# A minibinder on the strands of a WYL domain-containing protein

The target, from a WYL domain-containing protein of the Patescibacteria group: MYHNIHEPITVAGIYEHGRFRPIKFRWQQQLFTITQICSVHDFRDGSIHKRRFSVMAKDTVYLLEFNRQQEHWFLEELWVES

The starting minibinder, 76 residues long: SREEEARRKAEEFVEYLKSLGYSEEELGKVLKRLLAAFLFINPEYMSPENMEKLKREAAEAAKSGESINDFFDRVF

The site lies mostly on the target's strands. From the binder's second helix, L35, A36, L39 and F40 cover a patch that includes target Y2, V61, L63 and W79. The first helix pairs R2 with target E77 and R7 with target E81, while the terminal F76 makes a backbone-to-backbone hydrogen bond with target V40.

All structures and binding effects here come from prediction, not from laboratory measurement. Each mutant is built on the baseline, the best design so far, and residues belong to the binder unless marked as the target's.

## Around target E81 and C38

With K32->R + F76->Y on the binder, predicted affinity falls far below the baseline. R32 keeps the lysine's contacts with target M56, D59 and E81. Y76 shifts against target R19, I37 and V40 and loses its backbone bond, although R33 gains a bond to target I37. The terminal swap is the likelier culprit, but it is not isolated.

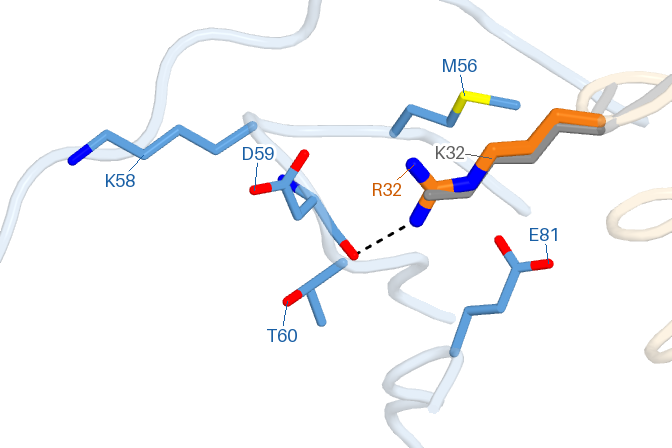
K32->R near target M56, D59 and E81, with the old side chain gray, the new one orange and target residues blue. Each close-up shows one of several predicted models, with close polar atoms joined by dashes; the text follows the consensus of the predictions, so the two can differ.

The R7->E + L35->R mutant, set against the baseline, is a weaker predicted binder. Position 7 gives up its salt bridge to target E81, and R35 forms one while staying against target W79. Relocating the bridge apparently does not repay reversing one charge and replacing a hydrophobic leucine.

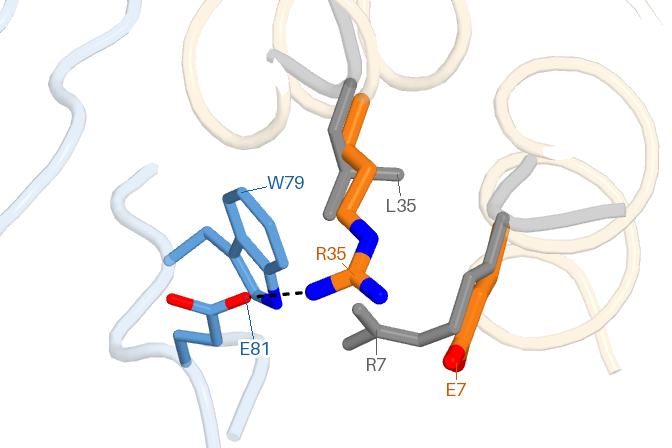
R7->E + L35->R beside target W79 and E81.

Computationally, the binder carrying A37->D + Y45->R + V75->Y binds far less favorably than the baseline. It cannot be placed reliably on the target. Of the original residues, only A37 reaches the site, grazing target C38 and S39, so a carboxylate there may be costly to bury.

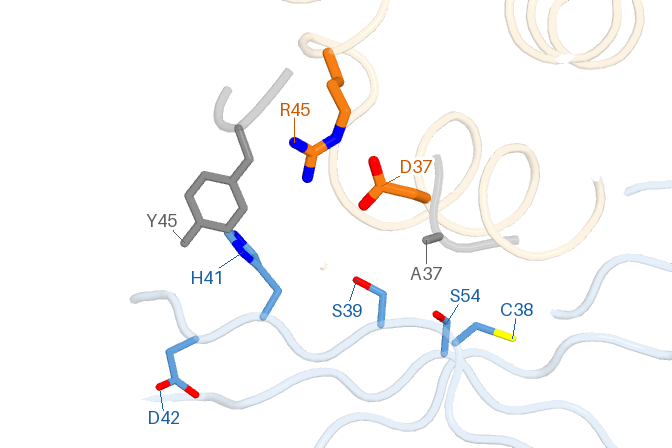
A37->D + Y45->R with target C38, S39, H41 and D42.

## The aromatic pair, target W79 and Y2

With L35->M, predicted affinity roughly matches the baseline, and leucine stays. Either side chain rests against target W79. Elsewhere, the salt bridges to target E81 disappear and K32 gains one to target D59, suggesting that these charge pairs can rearrange cheaply.

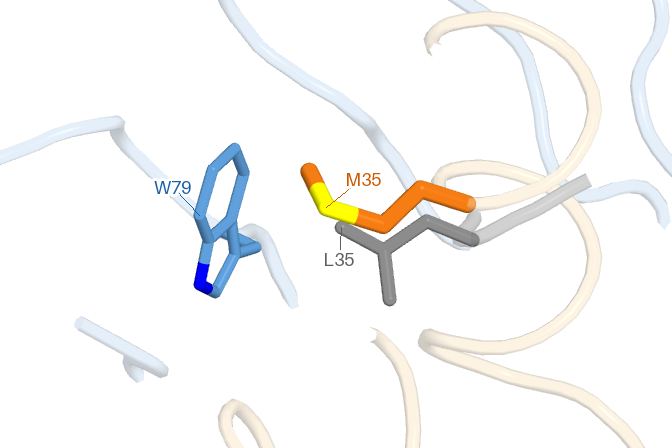
L35->M beside target W79.

The E3->F mutant is predicted to be a far weaker binder than the baseline. Glutamate lies against target W79 and hydrogen-bonds to it, whereas the mutant has no dependable placement. Phenylalanine's bulk or its lack of a polar group could be responsible.

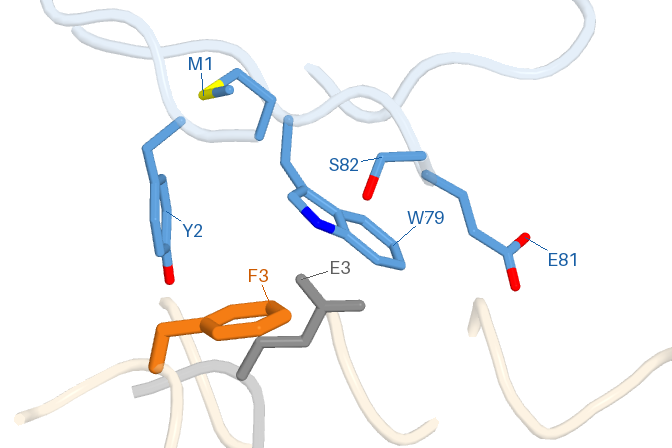
E3->F among target M1, Y2 and W79.

In the model, the binder carrying R2->V compares very poorly with the baseline. Arginine lies along target Y2 and pairs with target E77. Valine does neither, probably for lack of reach, and L39 also loses contact with target Y2.

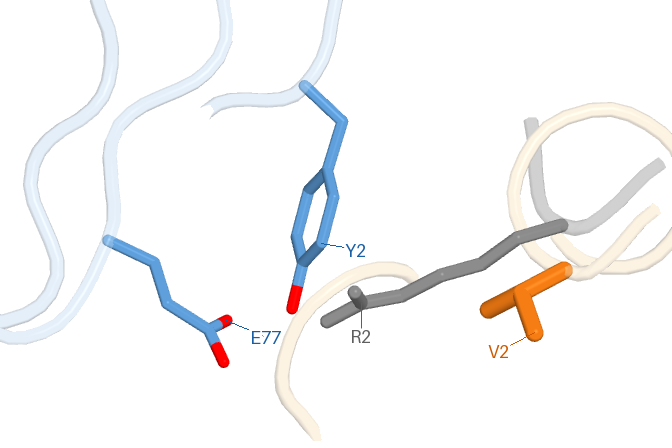
R2->V with target Y2 and E77.

## Along the strand from target Q36 to H41

With N42->P, predicted affinity rises above the baseline, and the swap is kept. Asparagine only brushes target H41, while proline settles against it. The ring offers a nonpolar surface and may also steady the loop. Meanwhile, K32 trades its bridge to target E81 for contact with target W79.

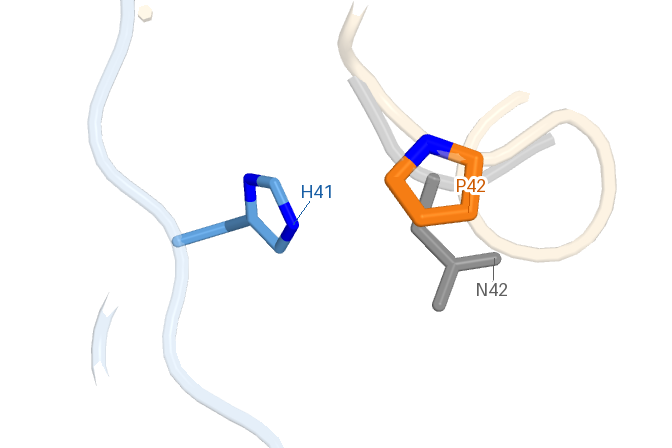
N42->P beside target H41.

The R33->L mutant is expected to bind much more weakly than the baseline. Arginine stretches over target Q36 and C38, but with leucine no trustworthy arrangement emerges. This partly polar surface may need a long side chain that can donate hydrogen bonds.

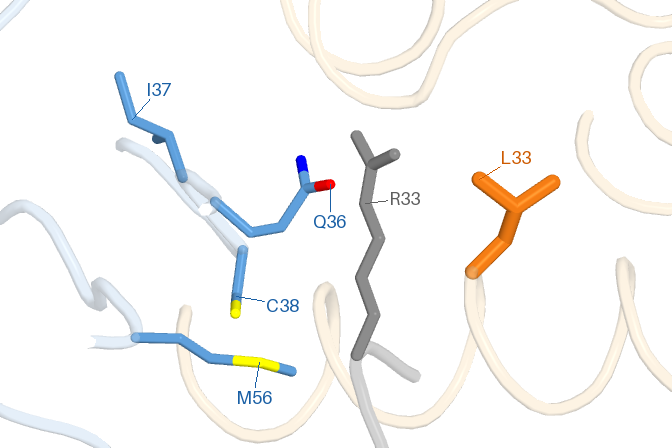
R33->L, overlaid on the earlier design's pose, near target Q36, I37 and C38.

Computationally, Y16->F + L35->I + A37->G binds far less favorably than the baseline. Position 16 stays off the interface, I35 still meets target W79, and G37, like alanine, only skims the surface. R33 and R74 gain hydrogen bonds, but F76 loses its bond to target V40. Glycine may loosen the helix, though the three effects cannot be separated.

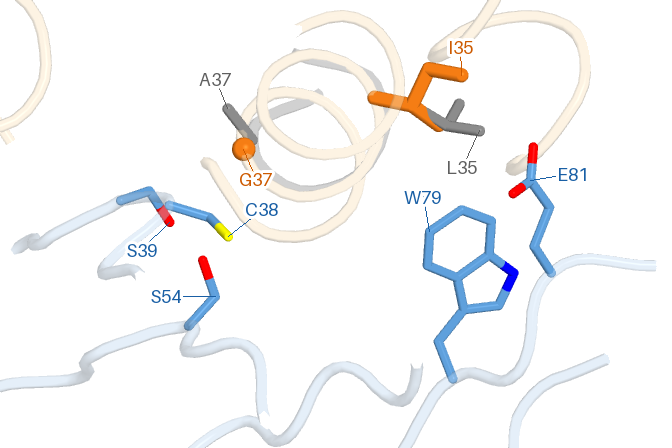
L35->I + A37->G with target C38, S39, S54 and W79.

With A37->L alone, predicted affinity drops far below the baseline. Despite its size, leucine merely grazes target S39. I41 loses contact with that serine and F76 loses its backbone bond, as though leucine wedges the neighboring surfaces apart.

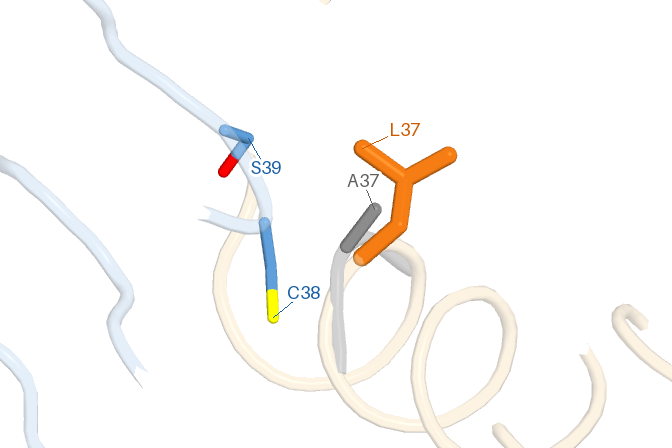
A37->L beside target C38 and S39.

## The flanks of the site and the second helix

The E3->T + Y45->K mutant is a stronger predicted binder than the baseline, and both swaps carry forward. Threonine preserves the contact and hydrogen bond with target W79. Tyrosine, which in this baseline leans on target H41 and bonds to the backbone of target D42, gives way to a lysine that scarcely reaches the histidine. L39 gains a backbone hydrogen bond to target Y2, which may help, but K32 and L35 leave target W79, so the contacts give no clear explanation.

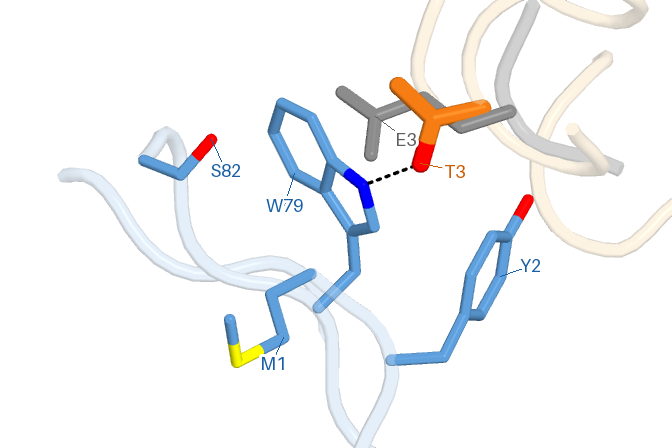
E3->T among target M1, Y2 and W79.

In the model, the binder carrying L31->R + N69->D binds less favorably than the baseline. Neither position holds a steady target contact before or after, and R33 gains one with target C38. The contacts do not account for the decline.

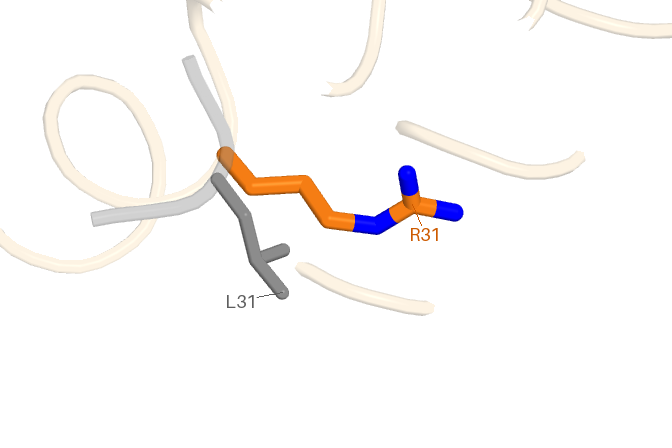
L31->R, with no target residue near enough to draw.

With L31->R + A37->I + S64->A, predicted affinity increases, and all three swaps join the baseline. Positions 31 and 64 remain off the interface. I37 sits against target C38, which alanine only grazed, and R33 gains hydrogen bonds to the backbone of target I37 and C38. Isoleucine branches nearer the backbone than leucine and may fit this space better, although its contribution is not isolated.

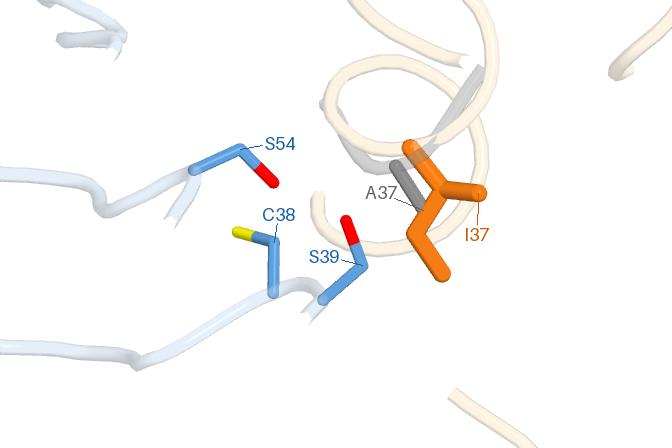
A37->I with target C38, S39 and S54.

The I37->L + P42->G mutant, set against this baseline, is a far weaker predicted binder. L37 makes only glancing contact with target C38, and G42 lets go of target H41. The backbone bonds to target C38 and V40 also vanish. Both swaps plausibly hurt, given the earlier single swaps at these positions.

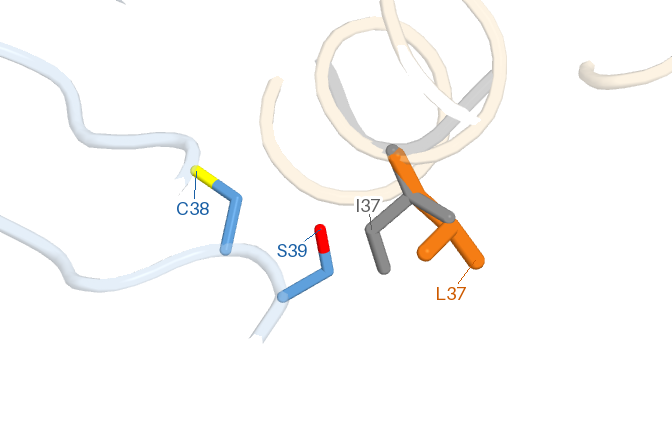
I37->L beside target C38 and S39.

## Polar contacts across the interface

Computationally, the binder carrying R2->Q binds comparably to the baseline, which keeps arginine. Glutamine loses the salt bridge to target E77 but still lies along target Y2. Taken with the valine result, this suggests that covering the tyrosine matters more than pairing the charge.

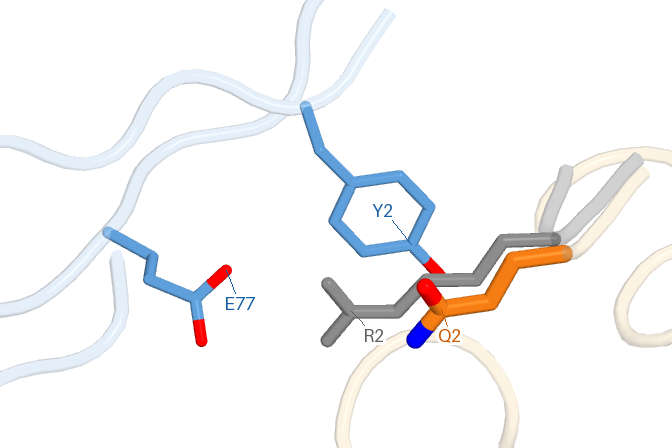
R2->Q with target Y2 and E77.

With R33->Q + A36->K + K45->M, predicted affinity falls steeply from the baseline. Q33 loses arginine's bonds to the target backbone, K36 meets target M56 instead of target C38, and M45 hardly reaches target H41, where K45 had come to rest. F76 also releases target S39 and V40. Lost hydrogen bonds and crowding at position 36 are both plausible causes.

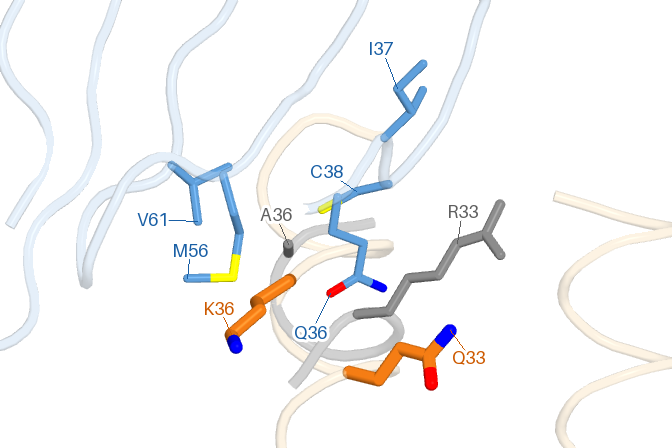
R33->Q + A36->K near target Q36, C38, M56 and V61.

The T3->S mutant is predicted to be about equivalent to the baseline, so threonine stays. Serine gives up the close packing with target W79 but keeps the hydrogen bond, which appears to be the more useful interaction.

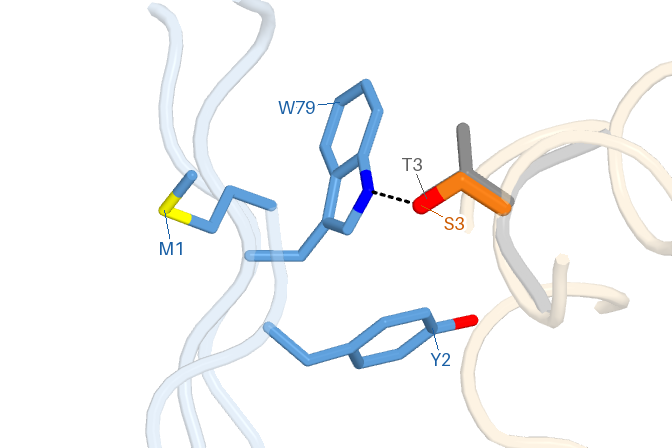
T3->S among target M1, Y2 and W79.

## The assembled interface

The best design carries E3->T + L31->R + A37->I + N42->P + Y45->K + S64->A. It is predicted to bind far better than the start, with a confidently modelled interface.

Its sequence: SRTEEARRKAEEFVEYLKSLGYSEEELGKVRKRLLAIFLFIPPEKMSPENMEKLKREAAEAAKAGESINDFFDRVF

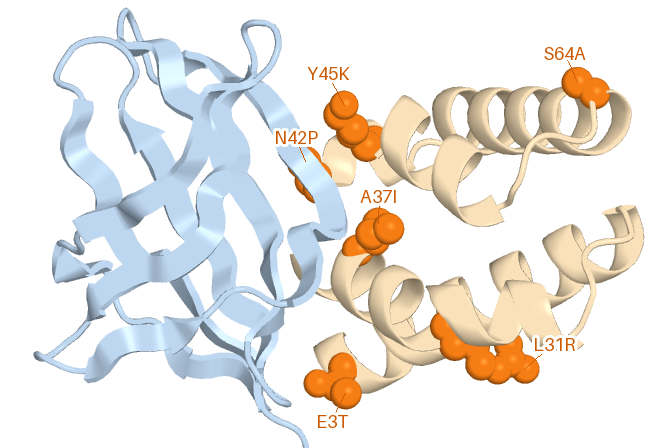
The final complex, with the target pale blue, the binder pale orange and side chains that differ from the start as orange spheres.

The predictions favor a hydrophobic center bordered by hydrogen bonds. L39 and F40, never swapped, cover target Y2 and W79. Beside them, position 2 favors a side chain long enough to reach the tyrosine, such as arginine or glutamine, and position 3 a hydrogen-bonding partner for the tryptophan, such as threonine or serine. Individual salt bridges to target E77 and E81 appear dispensable.

Along the strand from target Q36 to H41, the favored arrangement has R33 bonding to the backbone, a small A36 and a branched I37 against target C38, and P42 against target H41. The predictions disfavor valine at position 2, phenylalanine at 3 and leucine at 33 or 37. They also favor preserving the backbone bond from F76 to target V40, since every mutant seen to lose it is expected to bind far more weakly.